A minibinder for the small subunit of a clostridial acetolactate synthase

The surface we are looking at belongs to the small subunit of acetolactate synthase from Clostridia. It is formed mainly by two neighboring helices, with greasy and aromatic side chains in the middle and charged ones around the rim. Across it lies a 64-residue binder with two helices of its own. All structures here are models, and every effect on binding is a computed estimate that no experiment has checked.

Here is the target: MSNDINQQFAVSIIVSNQSGTLTRISSLFSQRNFNIDSFTCGVTNNPEVSRMTITATGDVNKKEQLLKQITKLYDVKKVELMTCENTILRELLIAKVNAKGESLQTILDAANVFRSKVVDMSPESVCIEMTGESSKLNAFLTYIAPYGILEYCRTGLIAVERGSKCLYGVK

And here is the starting binder: HKHEREFEELAELVEIFAALVRIVLRRKRANGGKRFPEKDLEGLRRLGQFIISEFEEIVRKILQ

Co-folded model of the target and the binder:
């Protein structure tokens, strides 16, 4: 009998800029039955490498092996597991919400309480831009759902360790 | 301490919930005190359930 405790985690990966690297990393997660919850990739202050942030859910007992396999890929320069206690986790959301009739004022009130921004207004809809932890974004979407969510887009989490420690690059 | 940031995030959601409750109450009073807007109540209900679920998850992690 295994101690299968599914747990969400975030990992930061520094890669050289190769298109095939994403495919290989994705395959490793799939092969180990880890579900990728979000993926981001962007440039760094070092132009030779990109930084990926992946959040995934899966068996905590298999996580270490997955990370070791990712580290062995040729184009992977650094892999680090990010813990919630020592990590800044943020995500951007843009949500388009029904704003017909009396819904408009309610949506504007909600946006203000959630400390978000109205980034577009039209006669029938409002676009709200929000950053924060996943729970805050989820709370917002949960609250406004009855008014009608027309569409939304989320970037996925980015993760940076607190303090002076750097994952890669500058001393 | 462990889980302190999760409780801080939860506290922020509770504050947001409280603020929304006050807004909904003000809107009811401004509308003559007749009835609560149905969508406002549904939004509050959904958010309240979400907050409870988040709290239960934090407790589960602490007790494991």

Each mutant is built from the running best and compared with it. Substitutions are always in the binder, and the residues they touch belong to the target.

We begin with Leu20Phe and Glu42Lys. Leu20, in the binder's first helix, rests on Val113 and Tyr143; Glu42, in the second, lies against Pro146. Computed binding goes down sharply. The model finds no reliable placement for this mutant. Phenylalanine may fit the leucine's space poorly, though the charge reversal could also matter.

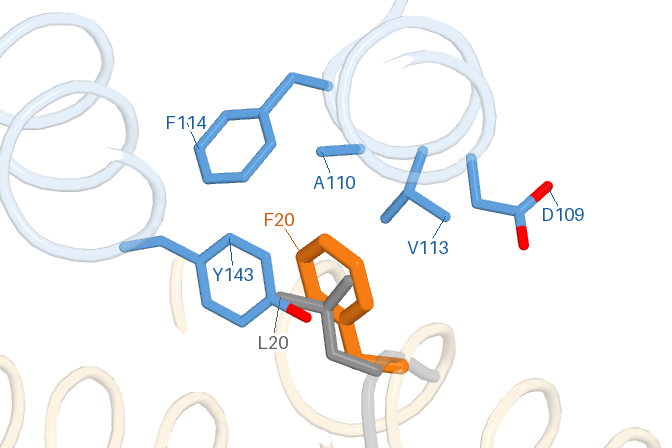
Leu20Phe near Val113 and Tyr143, with the old side chain gray, the new one orange and target residues blue. Only one of the repeated predictions is pictured each time, with dashes for its possible hydrogen bonds; the text goes by what most predictions agree on, which may be fewer bonds.

Next come His3Gly, in a loop grazing Glu85, and Leu13Val, where the leucine meets Ala139. The mutant underperforms in silico, and its position on the target is uncertain. Valine may be too short to reach Ala139.

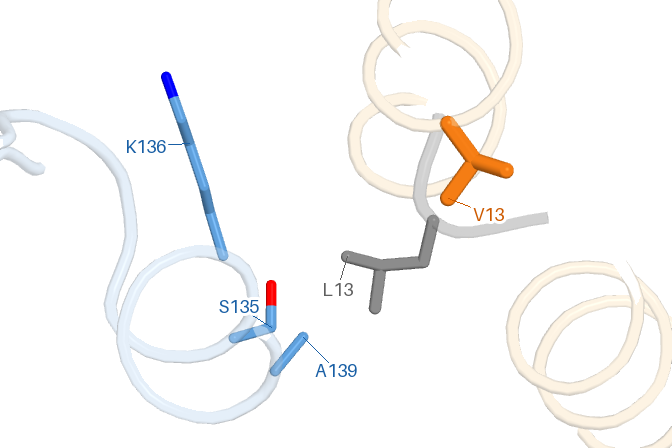
Leu13Val with the target's Ser135, Lys136 and Ala139.

Now take Gly43Phe and Arg46Ile, both in the second helix. Gly43 just brushes Tyr143 and Pro146, while Arg46 leans on Thr142 and Pro146. The pair is computed to be strongly unfavorable, with no dependable pose. Plausibly, a ring cannot fit where glycine sits so close to the target.

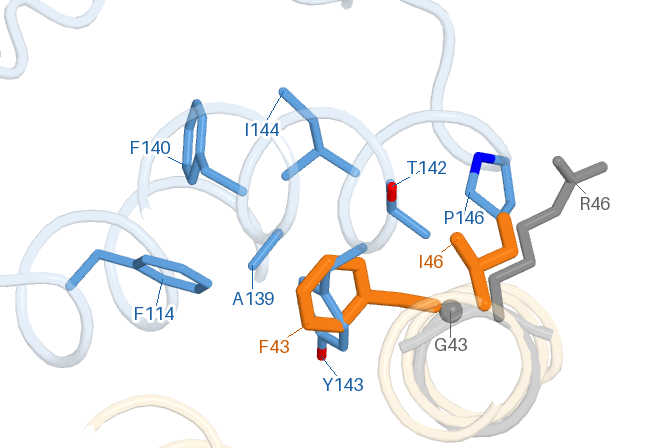
Gly43Phe and Arg46Ile, overlaid on the earlier pose, near Thr142, Tyr143 and Pro146.

Lys39Asp replaces a lysine lying on Pro146 and Tyr147, and Glu54Arg a glutamate that skims Ser135. Computed binding falls steeply, and the docking becomes unclear. Aspartate lacks lysine's long hydrocarbon stem, which may be what those rings need.

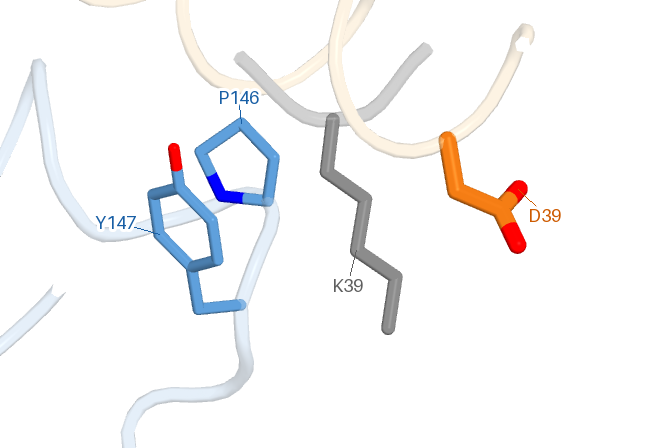
Lys39Asp, overlaid on the earlier pose, beside Pro146 and Tyr147.

Arg5Ser comes with Glu54Gln. Arg5, in the first helix, hydrogen-bonds to the backbone of Glu85 but also presses against the like-charged Arg162; Glu54 skims Ser135. Computed binding is about unchanged, so we keep the starting design. Ser5 only grazes Cys84, and Gln54 still skims Ser135. Elsewhere, the binder's Glu12 gains a salt bridge to Lys136, and its Arg46 leaves Thr142. Losing a hydrogen bond and relieving a repulsion may roughly cancel.

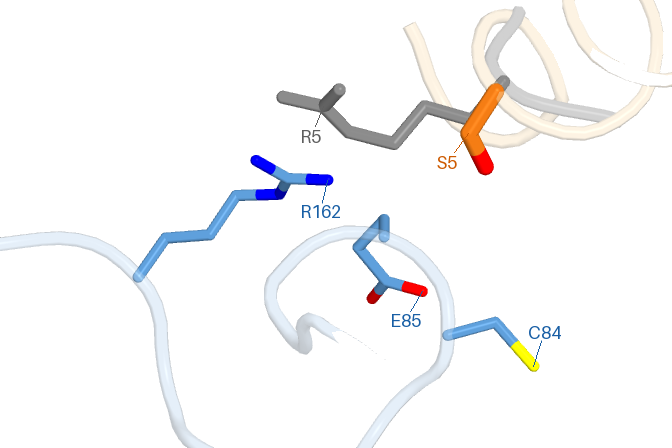
Arg5Ser with Cys84, Glu85 and Arg162.

Consider Ile23Met and Asp40Glu. Ile23 rests against Asp109, and Asp40 hydrogen-bonds to Tyr147. In silico the result is a tie, and neither is kept. Met23 stays on Asp109, while Glu40 trades its hydrogen bond for contact with Thr106. The binder's Leu20 adds Ala110 and Phe114, perhaps compensating, and Glu12 and Arg46 shift as before.

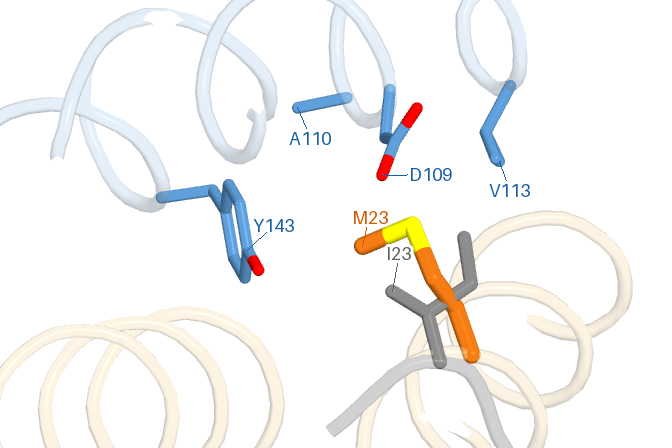
Ile23Met with Asp109, Ala110, Val113 and Tyr143.

Arg5Gln revisits the arginine by Glu85 and Arg162, while Leu47Ala shortens a leucine seated on Ala139 and Tyr143. Computed binding goes down, and no clear pose emerges. Since serine was tolerated at position 5, I suspect the hydrophobic contact lost at 47.

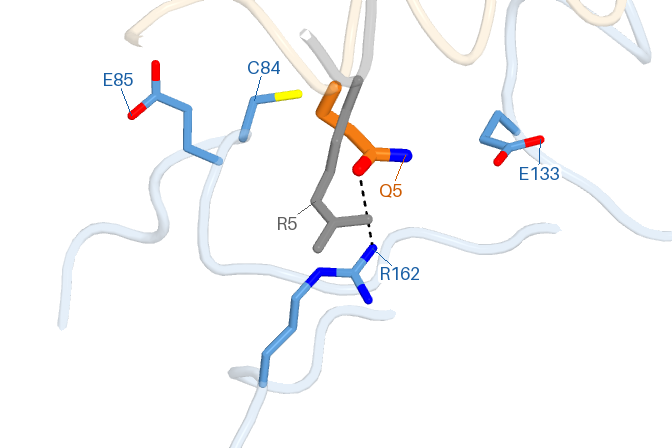
Arg5Gln near Glu85, Glu133 and Arg162.

Then we have Ile16Met, Leu20Val, Asp40His and Glu54Arg. Ile16 covers Val113 and Phe114, Leu20 spans Val113 and Tyr143, Asp40 bonds to Tyr147, and Glu54 skims Ser135. The set is computed to be unfavorable and lacks a trustworthy placement. Reshaping neighboring greasy side chains may spoil their fit, but we cannot separate the effects.

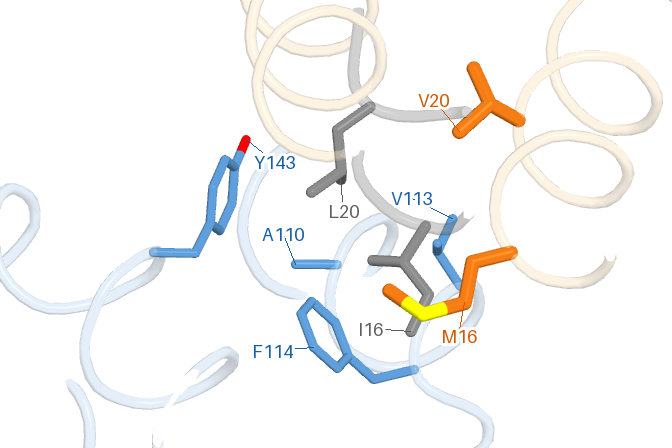
Ile16Met and Leu20Val with Val113, Phe114 and Tyr143.

Leu47Ile alters the leucine on Ala139 and Tyr143, and Gln64Leu the binder's tail, which grazes the target's Ile5. This mutant underperforms badly in silico, without settling into a pose. Isoleucine matches leucine in size but branches nearer the backbone, so shape may matter here.

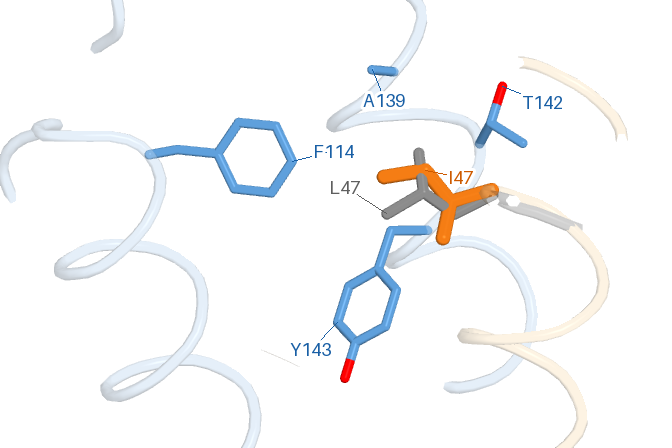
Leu47Ile with Phe114, Ala139, Thr142 and Tyr143.

Now Glu9Met and Gly43Ala. Glu9, in the first helix, sits against the equally negative Glu133, and Gly43 brushes Tyr143 and Pro146. Computed binding goes up, and this becomes the running best. Met9 lies along Glu133 and Lys136, presumably easing the repulsion. Ala43 nestles against Tyr143 and Tyr147, apparently filling a small gap with a residue that also favors helices. The binder's Arg46 gains a hydrogen bond to the backbone of Thr142, and its Glu12 bridges to Lys136, though that bridge also appeared in both ties.

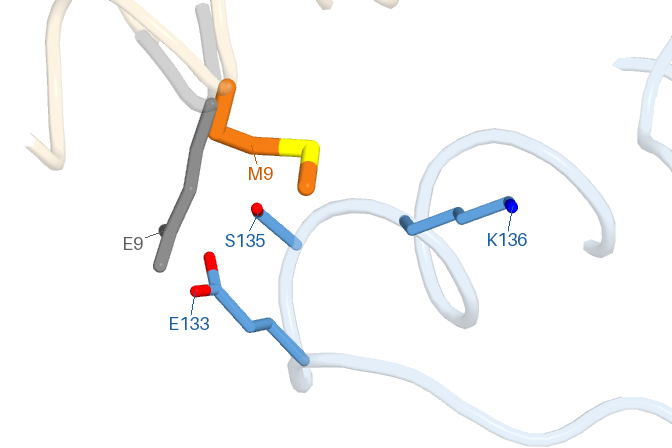
Glu9Met with Glu133, Ser135 and Lys136.

On this new background we try Ile16Val, Ala19Asn, Asp40Glu and Leu44Tyr. Ile16 covers Val113 and Phe114, Ala19 touches Val113, Asp40 bonds to Tyr147, and Leu44 meets Tyr143. Computed binding drops a long way, leaving the pose undetermined. Glu40 was tolerated earlier, so the disturbed hydrophobic center is the likelier cause.

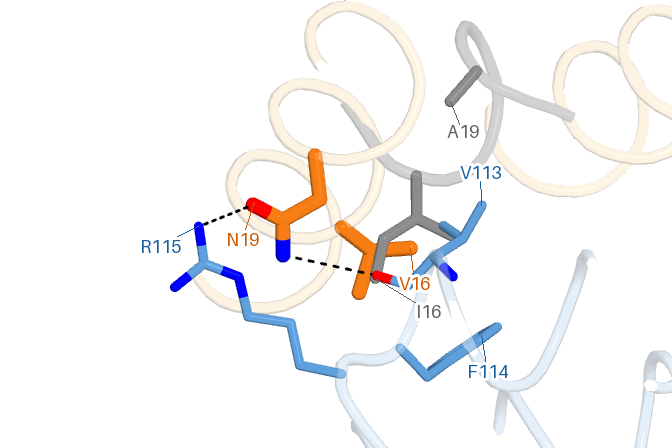
Ile16Val and Ala19Asn with Val113, Phe114 and Arg115.

Arg46Leu replaces the arginine that bonds to Thr142 and lies on Pro146; Glu56Arg changes a second-helix residue with no lasting target contact. The mutant outperforms in silico, and both are carried forward. Leu46 gives up the hydrogen bond but stays on Pro146, which the binder's Ala43 now also contacts. A nonpolar neighbor may suit the proline ring, although Arg56 could contribute indirectly. In hindsight, this points toward Phe43 as the trouble in the Arg46Ile mutant.

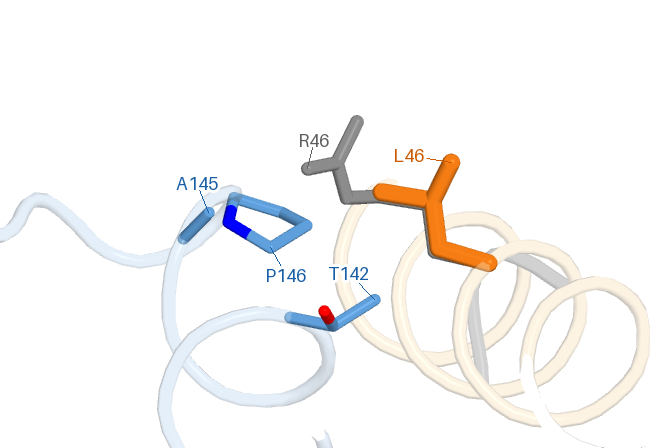
Arg46Leu with Thr142, Ala145 and Pro146.

Ala43Leu and Leu44Tyr enlarge adjacent residues, the alanine tucked among Tyr143, Pro146 and Tyr147 and the leucine on Tyr143. They are computed to be highly unfavorable, with no convincing docking. Together with Phe43, this suggests room for a methyl group and little more, though Tyr44 is also suspect.

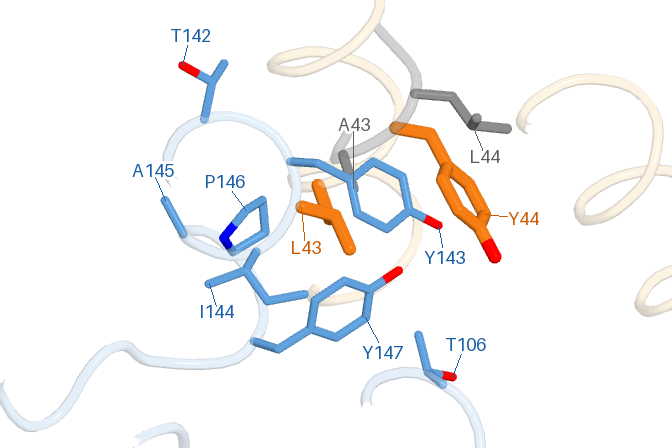
Ala43Leu and Leu44Tyr, overlaid on the earlier pose, near Tyr143, Pro146 and Tyr147.

Next are Arg35His, Lys39Met, Glu42Phe and Leu44Phe. Arg35, in the binder's connecting loop, forms a salt bridge with Glu102; Lys39 lies on Tyr147, Glu42 on Pro146 and Leu44 on Tyr143. Computed binding plunges, and the placement is unresolved. The added rings may crowd the interface, or the salt bridge may be missed.

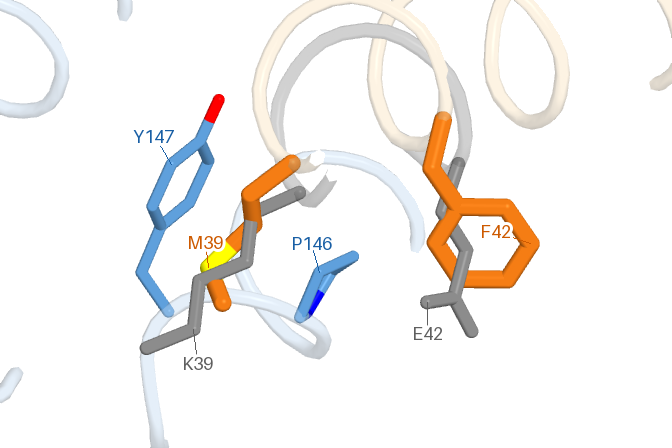
Lys39Met and Glu42Phe beside Pro146 and Tyr147.

Arg5Tyr changes the arginine against Arg162, and Ile16Met the isoleucine over Val113 and Phe114. In silico the mutant underperforms by a wide margin, with no firm pose. Every replacement of Ile16 has accompanied a loss, hinting at a shape-specific fit, but Tyr5 may share the blame.

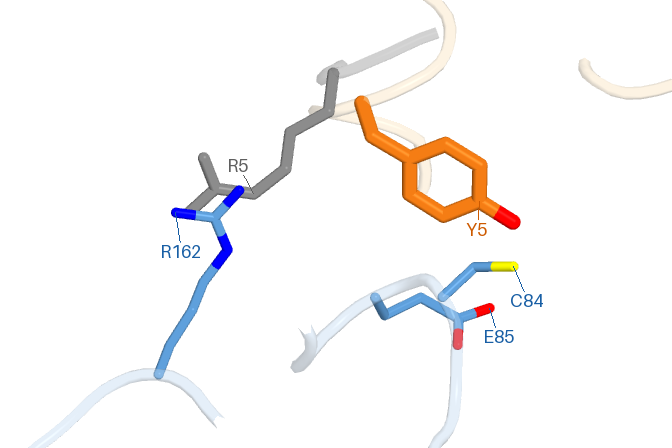
Arg5Tyr, overlaid on the earlier pose, with Cys84, Glu85 and Arg162.

Take Glu12Lys, Leu20Ile, Lys39Glu and Leu47Ile. Glu12 pairs with Lys136, Leu20 contacts Ala110, Val113 and Tyr143, Lys39 lies on Tyr147, and Leu47 sits on Ala139 and Tyr143. The combination is computed to be very unfavorable, and its binding mode is uncertain. Lys12 would face a like charge, and both central leucines change shape; any of these could hurt.

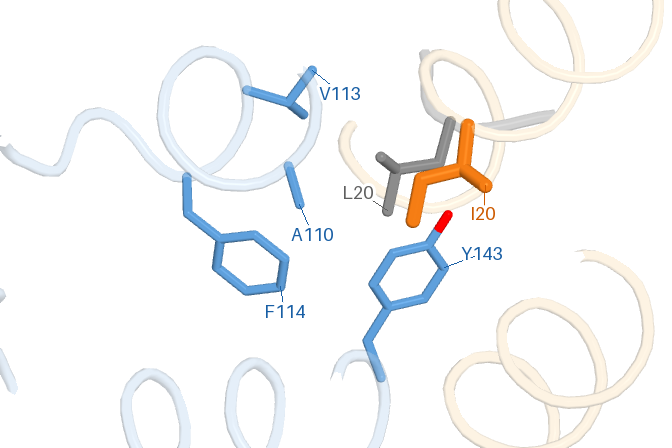
Leu20Ile, overlaid on the earlier pose, with Ala110, Val113, Phe114 and Tyr143.

His3Tyr and Arg35Lys are both in loops. His3 has no persistent target contact here, while Arg35 pairs with Glu102. Computed binding goes down greatly. Neither new residue holds on to the target, so the salt bridge is gone although the charge remains. Arginine's reach may matter, though Tyr3 cannot be excluded.

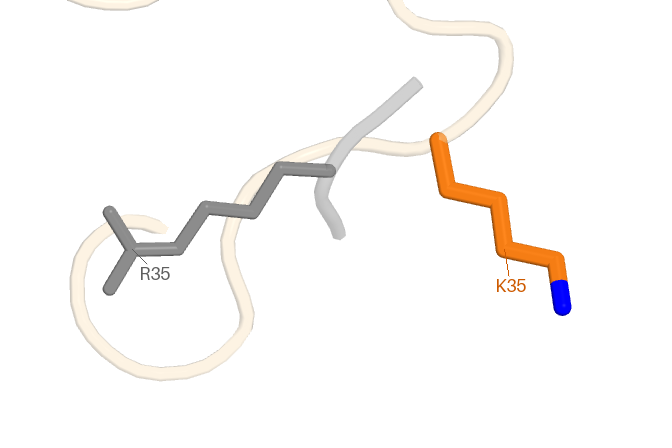
Arg35Lys, with the old binder overlaid on the new pose and no target residue close enough to draw.

Now Glu4Arg, Val21Ala and Ile23Leu in the first helix, with Val59Met in the second. Only Ile23 steadily touches the target, at Asp109. The set is computed to be favorable and becomes the running best. Leu23 stays on Asp109 and the others remain out of contact, so the contacts do not explain the gain. Steadier helices are one possibility.

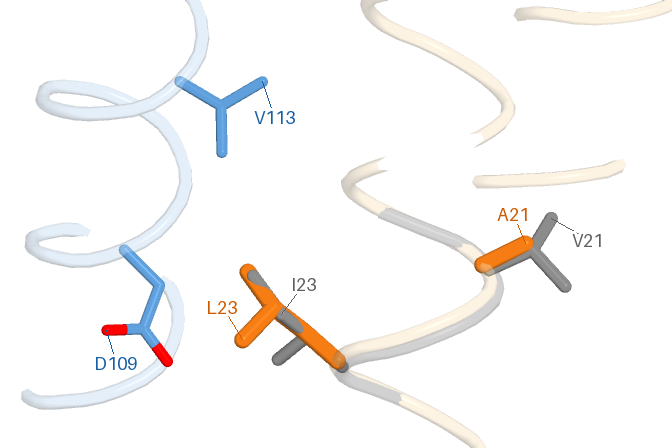
Ile23Leu and Val21Ala with Asp109 and Val113.

Arg26Lys, in the first helix, comes with Pro37Asp, in the connecting loop. Neither original residue keeps a target contact. Computed binding goes down steeply, and the pose becomes unreliable. Contacts offer no explanation; perhaps the proline helps hold the loop in shape.

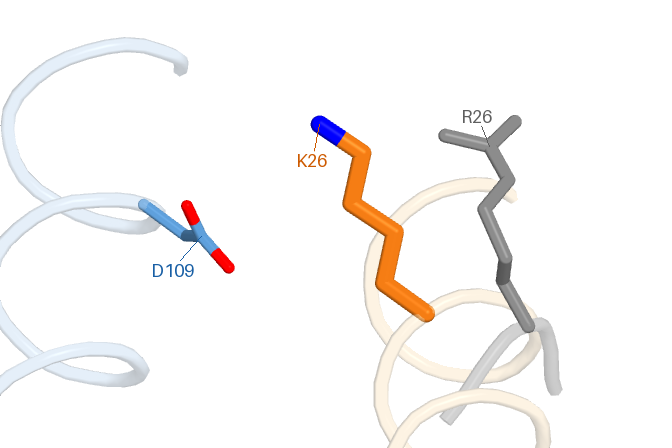
Arg26Lys, overlaid on the earlier pose, with Asp109.

The best design overall therefore carries Glu4Arg, Glu9Met, Val21Ala, Ile23Leu, Gly43Ala, Arg46Leu, Glu56Arg and Val59Met. It far outperforms the start in silico, with a confidently modeled interface.

Its sequence is: HKHRREFEMLAELVEIFAALARLVLRRKRANGGKRFPEKDLEALRLLGQFIISEFREIMRKILQ

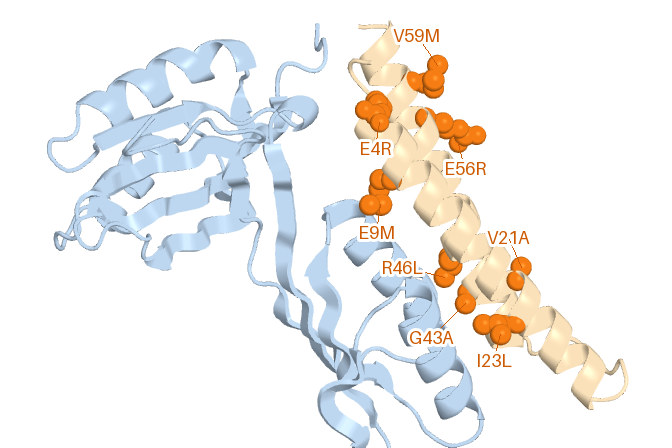
The final complex, with the target pale blue, the binder pale orange and side chains that differ from the start as orange spheres.

So what does this target want? Substitutions always came in groups, so single-position lessons are inferences. The predictions favor a hydrophobic center, with the binder's Leu13, Ile16, Ala19, Leu20, Leu44, Leu47 and Phe50 covering the target's Val113, Phe114, Ala139 and Tyr143. Around Pro146 and Tyr147 they favor a small alanine at binder position 43, leucine at 46 and the long lysine at 39. At the rim they favor an uncharged methionine at 9 beside Glu133, and retain Glu12 opposite Lys136 and Arg27 opposite Asp109. They argue against bulk at 43, aromatic rings at 44, reshaping positions 16, 20 or 47, and assuming that loop residues such as Arg35 and Pro37 are free to change.